Student: Which surface does this nanobody cover on the bacterial peptide methionine sulfoxide reductase MsrB? I number each chain sequentially, without an antibody scheme.

Target: MIGEDASTAQQSDSLVQSINQRFLKKDSESLKQALTPLQYEVTQHAGTEPPFRNEYWDHHAEGIYVDIVSGEPLFASVHKFNSGTGWPSFYRPISEQYMQFKTDYELWMPRTEVRSRYADSHLGHVFNDGPAPTGLRYCINSASLKFIAKQDMQAAGYGEWLALFESDAQS

Starting nanobody: EVQLVESGGGLVQPGRSLTLSCAASGFSIRYYAMGWYRQAPGKQRELVAAIFQDVTRYADSVKGRFTISRDNAKNSIYLQMNSLRPEDTALYYCAALDMHTGPIDYWGQGTQVTVSS

This is the structural model for those sequences.
Amino acid sequence: MIGEDASTAQQSDSLVQSINQRFLKKDSESLKQALTPLQYEVTQHAGTEPPFRNEYWDHHAEGIYVDIVSGEPLFASVHKFNSGTGWPSFYRPISEQYMQFKTDYELWMPRTEVRSRYADSHLGHVFNDGPAPTGLRYCINSASLKFIAKQDMQAAGYGEWLALFESDAQS
Amino acid sequence: EVQLVESGGGLVQPGRSLTLSCAASGFSIRYYAMGWYRQAPGKQRELVAAIFQDVTRYADSVKGRFTISRDNAKNSIYLQMNSLRPEDTALYYCAALDMHTGPIDYWGQGTQVTVSS
């Protein structure tokens, strides 16, 4: 007989293991074959891409953006905003469970690097100059992302995130 | 078109003060680190002061004398220069960079500051 505390801990461990299996990272040689050189450099070596010359900086379709390496759900169109900086910007992620953060520096000032939790892909940075409601700006490299249109989400296995669009009314 | 336009330079005596302004157009400075750089004849361009959000940084040679500020509503930054010295003589440039990448994205044309008796 499993007590409530043991059952809860067992469910949490099983959920984490299931997420790890779903979003397993391929080895380096497979990634080099599956990714463009820019995608590989950005995700694996913390490179960056040119502003205003990347896939999603002005992309406005409804859907989600997943990790190009693992398919982890990272960002959603409903959280996207136009920063004018030349990279896609989001005021929050789909879920913080897919995020990890590290400190680095530029101009002798600290920055917060954003990486995916399971693929450990470099995504970009988060800043405190974003819009309401969070005040945050996730400035993300398009080369780290693959877009899944809203109408394709169920078939692609992302149906649990369709709830993000439930308040979306025809105007 | 993106532009950074500096103003406020001039000839001043040592010990006096001067305020430089930089007006940006074609983009919002809200999301950029903004900086003042200077270049004296025969020398490399050097960072004088930088501001990102509410964080500022200064070159050691100007700490306590210069103050950078920003006004997002006017899309402008300023450099208040106090206790000016002859070695502050230089062409002063406004610059913007995205902290995401680090390289300077935009430069102004510069405004001359000359400190001389």

Tutor: It covers loops and strands bearing the target's hydrophobic W87, W108, M109 and F127, alongside polar R111, D129 and R137. All structures and binding outcomes here are computed predictions, not assay measurements.

Student: The first candidate has A33F and F52R. Binder A33 grazes target L107, and F52 rests on target M109 and F127. What happens?

Tutor: The pair is predicted to destabilize the complex, so the parent sequence, the best design so far, stays. No reliable pose emerges. Arginine may suit that greasy patch poorly, or phenylalanine may crowd position 33.

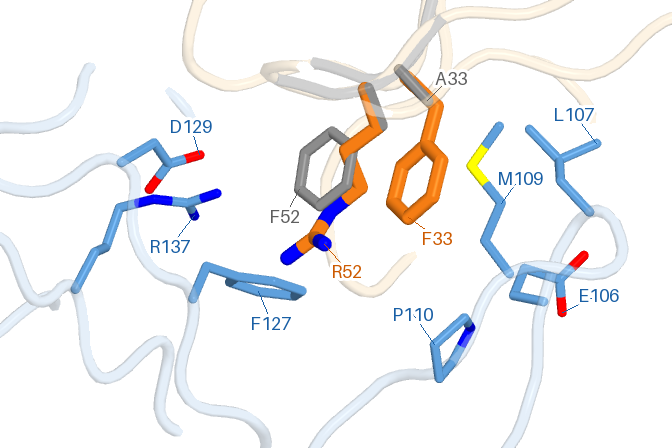
F52R and A33F overlaid on the parent's pose near target L107, M109 and F127, with old side chains gray, new ones orange and target residues blue. Throughout, dashed lines are the polar contacts of just the one model drawn; the text follows the consensus of the predictions, so the two can differ.

Student: What about V55I and M99P? V55 touches target M109, while M99 meets target E106, R111 and F127.

Tutor: They are predicted to stabilize the complex greatly, and both carry forward. P99 lies against target M109 and F127 and keeps the backbone hydrogen bond to R111, while I55 makes only glancing contact. Target W108 trades binder L47 for A50 and F52. Proline may stiffen CDR3 in a useful shape, though neither edit is isolated.

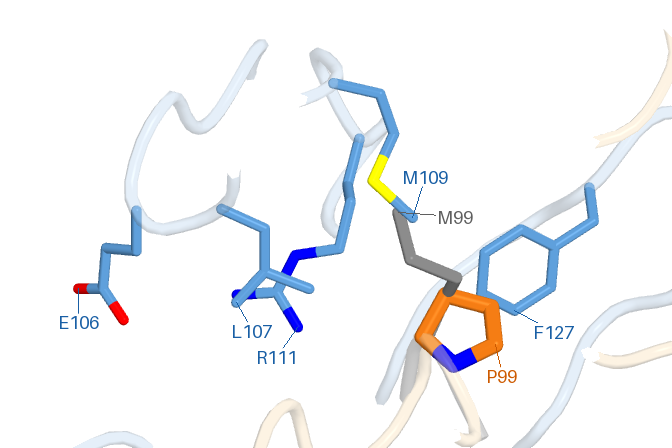
M99P beside target M109, R111 and F127.

Student: Next come A33V and R57W. A33 brushes target W108 and M109, and R57 leans on that tryptophan.

Tutor: Strong destabilization is predicted, with no dependable placement of the binder. The space around target W108 may not accommodate these bulkier shapes.

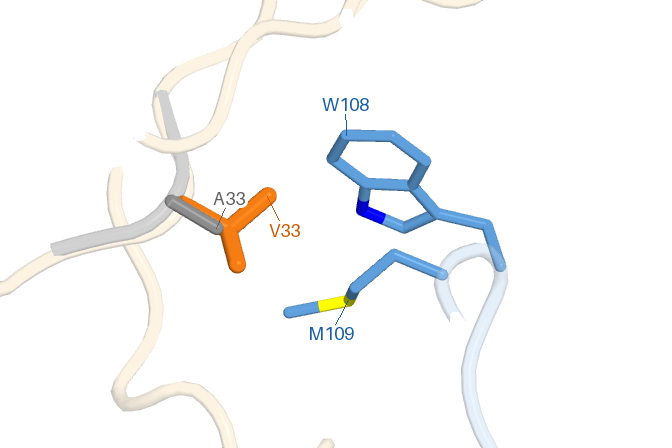
A33V overlaid on the parent's pose near target W108 and M109.

Student: And I51Y with F52M? In CDR2, I51 scarcely reaches target W108, whereas F52 contacts target W108, M109 and F127.

Tutor: The modelled complex is much less stable and its pose uncertain. Both replacements of F52 so far accompany losses, suggesting its flat ring matters, but each has a companion edit.

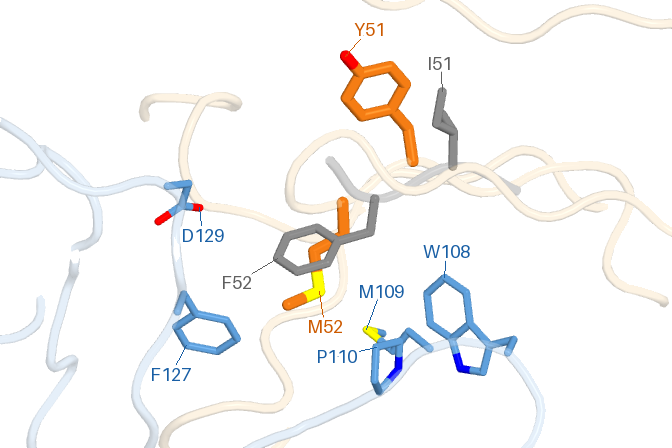
F52M and I51Y near target W108, M109 and F127.

Student: How do R57L and P99W fare? R57 sits against target W108, and P99 against target M109 and F127.

Tutor: They are predicted to destabilize the complex severely, leaving no trustworthy contacts to read. Tryptophan adds bulk and removes proline's backbone constraint, either of which could disturb CDR3.

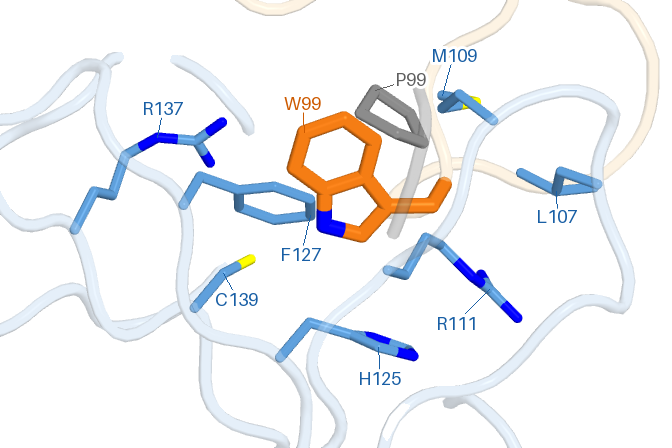
P99W overlaid on the parent's pose near target M109, R111 and F127.

Student: Consider D98Q and H100Y. Both old residues touch target W87. H100 also meets target T48, G124 and C139, and hydrogen-bonds to H125, N141 and, through its backbone, R111.

Tutor: Predicted stability drops sharply, and the pose is unresolved. Tyrosine is probably too long to reproduce histidine's bonds, although D98Q may contribute.

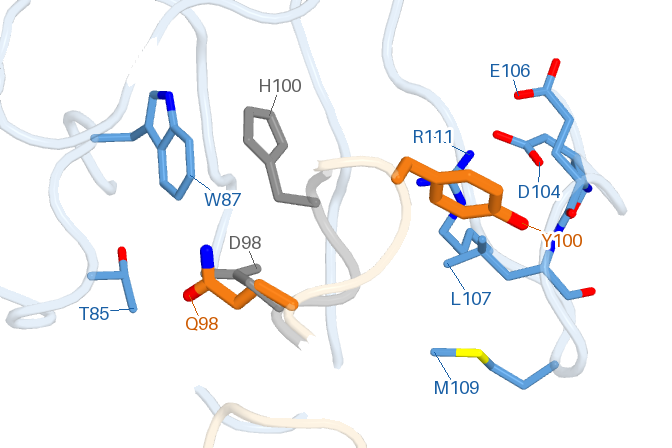
H100Y and D98Q overlaid on the parent's pose near target W87, E106 and R111.

Student: What if R57N and P99L replace the arginine on target W108 and the proline on target M109 and F127?

Tutor: That is expected to destabilize the complex greatly, with no settled pose. Leucine is hydrophobic but cannot restrain the backbone like proline, and asparagine offers the tryptophan less surface. Either could matter.

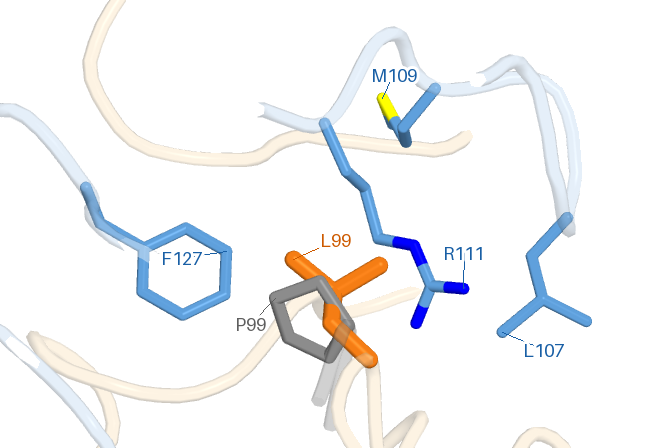
P99L beside target M109, R111 and F127.

Student: Then Y31E and Q53Y? Y31 in CDR1 nestles among target S83, T85, D129 and R137, and Q53 touches target N128.

Tutor: The prediction is a large destabilization, without a credible pose. Glutamate removes a broad ring and may be repelled by target D129. The share due to Q53Y is unknown.

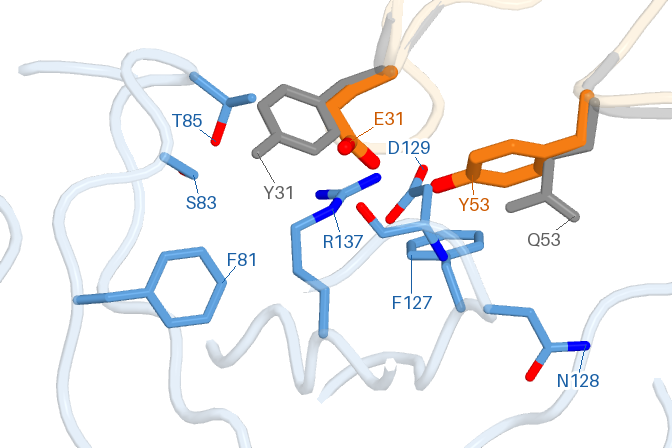
Y31E and Q53Y overlaid on the parent's pose near target N128, D129 and R137.

Student: Y31G changes that same tyrosine, and D98I changes the aspartate against target W87. What follows?

Tutor: This candidate is predicted to destabilize the complex heavily and cannot be placed reliably. Glycine presumably gives up the ring's packing and loosens CDR1, while isoleucine removes a polar group from CDR3.

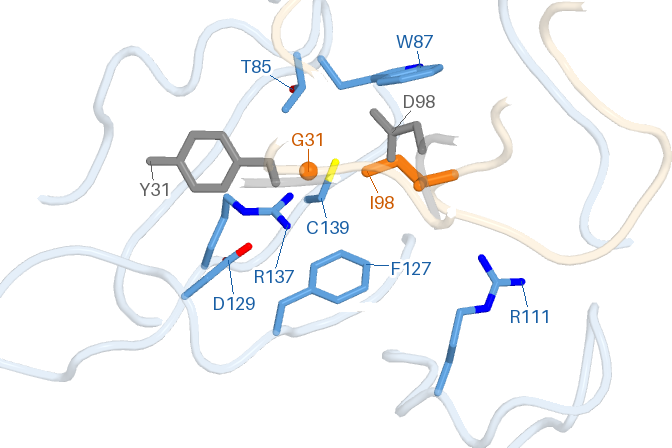
Y31G and D98I near target T85, W87, D129 and R137.

Student: How about I55Y and R57K? I55 skims target W108 and M109, and R57 lies on target W108.

Tutor: Together they are predicted to stabilize the complex, and they join the parent sequence. Y55 covers target W108, M109 and P110, and K57 retains the tryptophan contact, though binder P99 loses target M109. The wider ring plausibly fits this loop better, but lysine may also help.

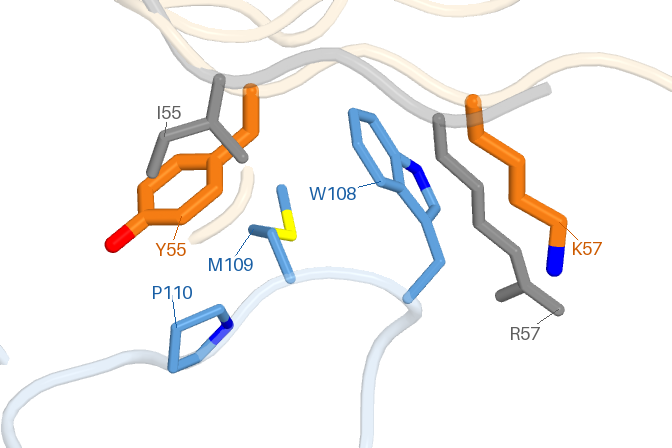
I55Y and R57K beside target W108, M109 and P110.

Student: Now Y31W and T101D. Y31 still meets target S83, T85, D129 and R137, and binder T101 touches target T48 and W87.

Tutor: A major loss of stability is predicted. Yet W31 keeps those partners, adds target F81 and hydrogen-bonds to target S83 and R137. Binder D101 loses target T48, and its charge may be costly beside the tryptophan, but the contacts alone don't explain the drop.

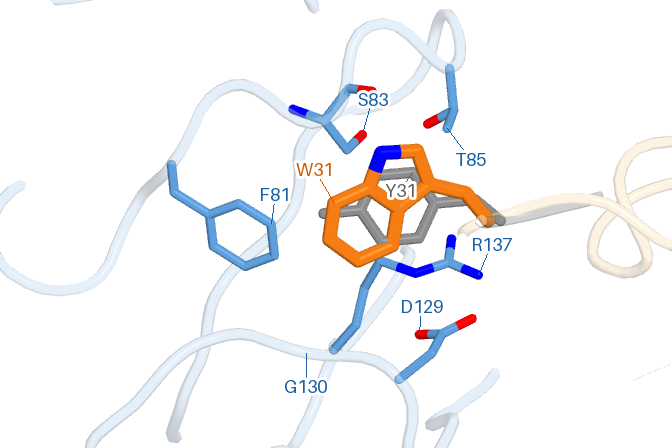
Y31W among target F81, S83, D129 and R137.

Student: Suppose Y31W, at that same site, comes with D98M, replacing the aspartate on target W87?

Tutor: This too is predicted to destabilize the complex greatly. W31 bonds to the target S83 backbone and M98 touches target T85 and W87, but hydrogen bonds vanish from binder R30 to target G130 and from binder H100 to target R111. The larger side chains may displace their neighbours.

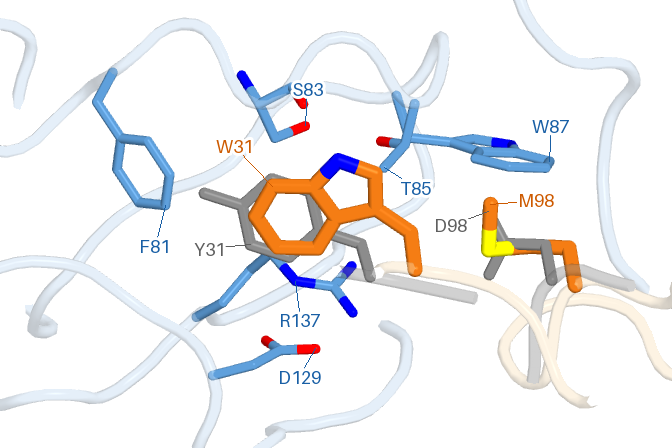
Y31W and M98's edit, D98M, near target S83, T85 and W87.

Student: What of Y31D and Y55N? One tyrosine sits by target D129 and R137, the other across target W108, M109 and P110.

Tutor: The computed complex is strongly destabilized and lacks a clear pose. Short polar side chains probably cannot replace the rings' packing, and aspartate would face the like charge of target D129.

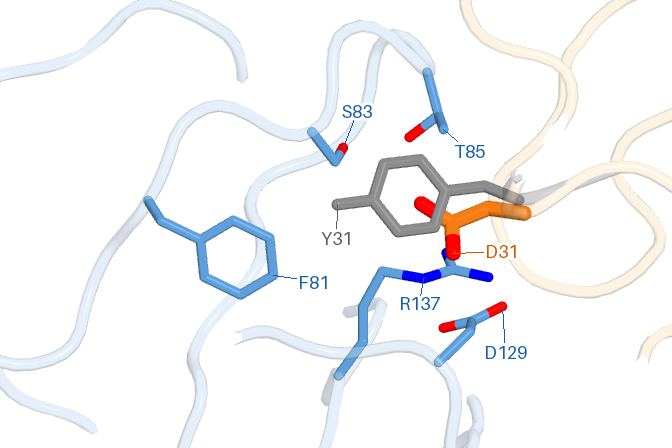
Y31D overlaid on the parent's pose near target T85, D129 and R137.

Student: And S28T with P103K? Neither binder residue has a consistent target contact.

Tutor: These are predicted to stabilize the complex, and both are kept. T28 just reaches target S83, and K103 target T48. Binder Y31 gains a backbone hydrogen bond to target R137, and binder Y32 settles on target T85. The benefit may be indirect, through loop shape.

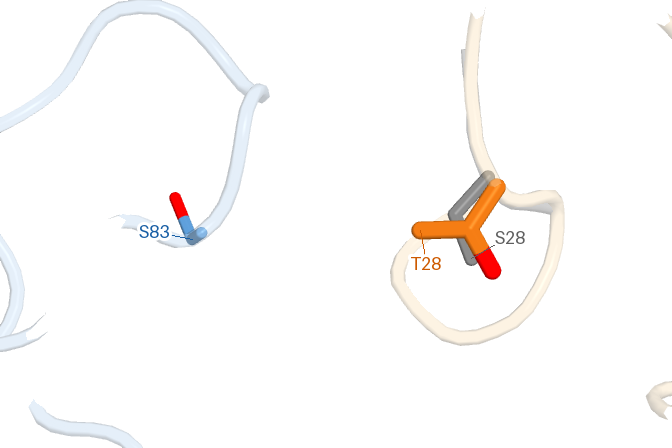
S28T beside target S83.

Student: Next are Y55I and D98N. Y55 spans target W108, M109 and P110, and D98 now hydrogen-bonds to target W87.

Tutor: Destabilization is predicted. I55 misses target P110, and N98 touches target W87 without the hydrogen bond. Either loss could account for it.

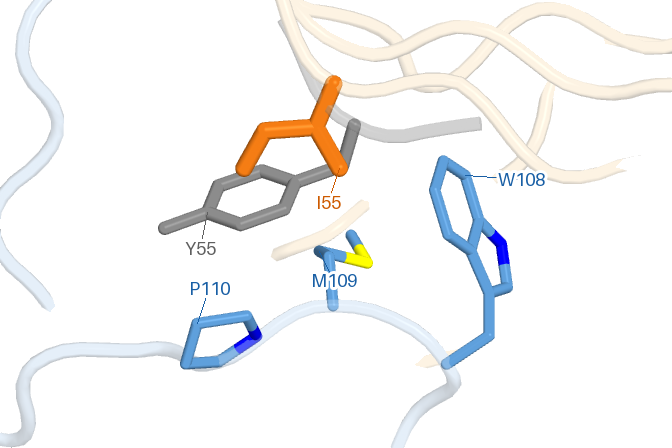
Y55I beside target W108, M109 and P110.

Student: What do Q53N and P99H do? Q53 hydrogen-bonds to target N128, while P99 touches target F127 and bonds to R111.

Tutor: They are expected to destabilize the complex substantially. Those contacts survive and H99 adds a bond to target R137, but binder H100 loses target G124 and N141. Proline may serve to position its neighbour, consistent with the other replacements there.

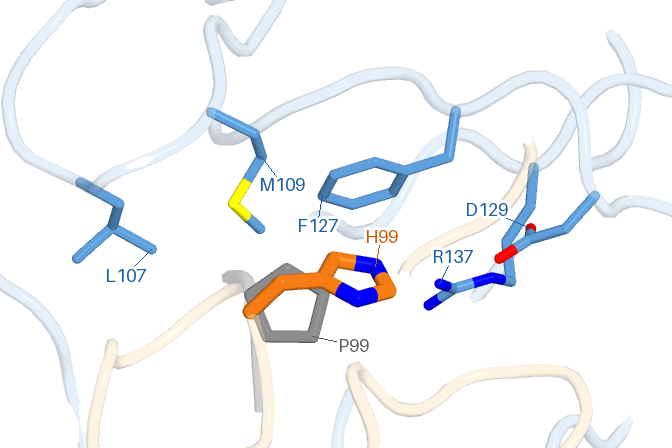
P99H near target F127, D129 and R137.

Student: And Y31F with H100F? Y31 occupies its site by target D129 and R137, and H100 rests on target W87 while bonding to H125 and N141.

Tutor: Predicted stability falls steeply, and the binder shifts. F31 moves to target F101, V126 and L136, and binder F100 to target R111 and F127. Phenylalanine cannot make histidine's side-chain hydrogen bonds, which may release CDR3.

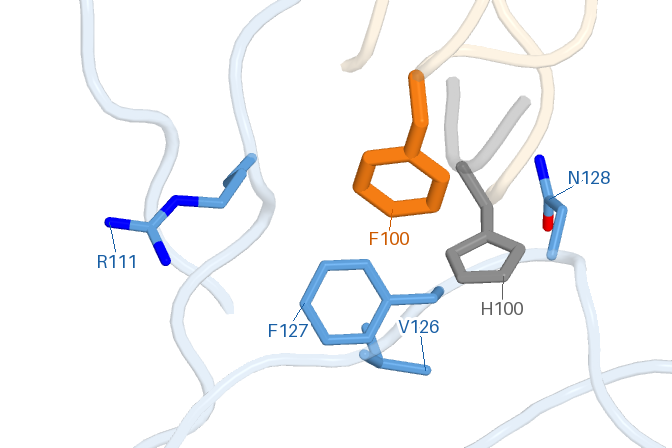
H100F near target R111 and F127, with the old binder overlaid on the new pose.

Student: What if Y31F, from that same site, accompanies D105A? Binder D105 has no lasting target contact.

Tutor: Predicted stability is essentially unchanged, so the parent sequence stays. F31 keeps all of tyrosine's contacts. The hydroxyl therefore seems dispensable, which points to H100F as the previous candidate's main problem.

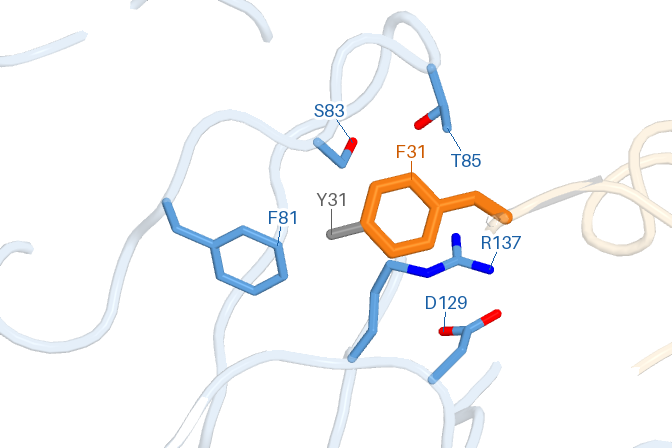
Y31F among target S83, T85, D129 and R137.

Student: Which design is best overall?

Tutor: The one carrying S28T, V55Y, R57K, M99P and P103K. Its modelled interface is confident, and its complex is predicted to be far more stable than the starting one.

Final nanobody: EVQLVESGGGLVQPGRSLTLSCAASGFTIRYYAMGWYRQAPGKQRELVAAIFQDYTKYADSVKGRFTISRDNAKNSIYLQMNSLRPEDTALYYCAALDPHTGKIDYWGQGTQVTVSS

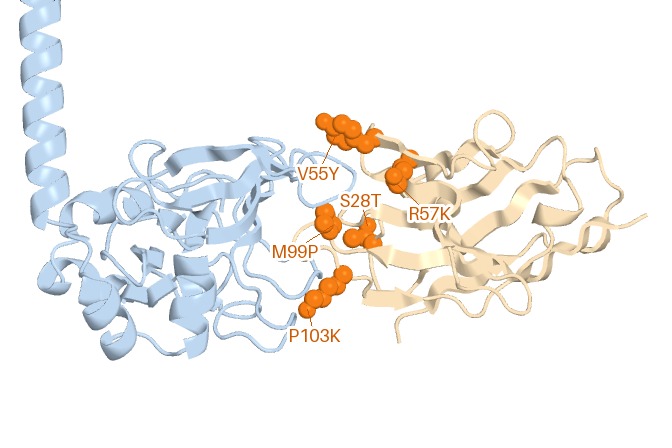
The final complex, with the target pale blue, the binder pale orange and side chains that differ from the start as orange spheres.

Student: So what does this target want from a binder?

Tutor: In CDR3, the predictions favor histidine at 100, packed against target W87, G124 and C139 and bonded to H125 and N141. Beside it they favor a rigid proline at 99 over target F127, and aspartate at 98 bonding to target W87. CDR1 does best with tyrosine or phenylalanine at 31, while binder R30 bonds to the backbone of target D129 and G130. In CDR2, aromatic F52 and Y55, joined by K57, cover the target's hydrophobic loop around W108.

Because the edits come in pairs, most single preferences are inferences. Still, the predictions argue against acids, glycine or tryptophan at binder position 31, against removing the rings at 52 and 55, and against replacing P99 or H100. Extra contacts seem of little value when they cost the hydrogen bonds that histidine already makes.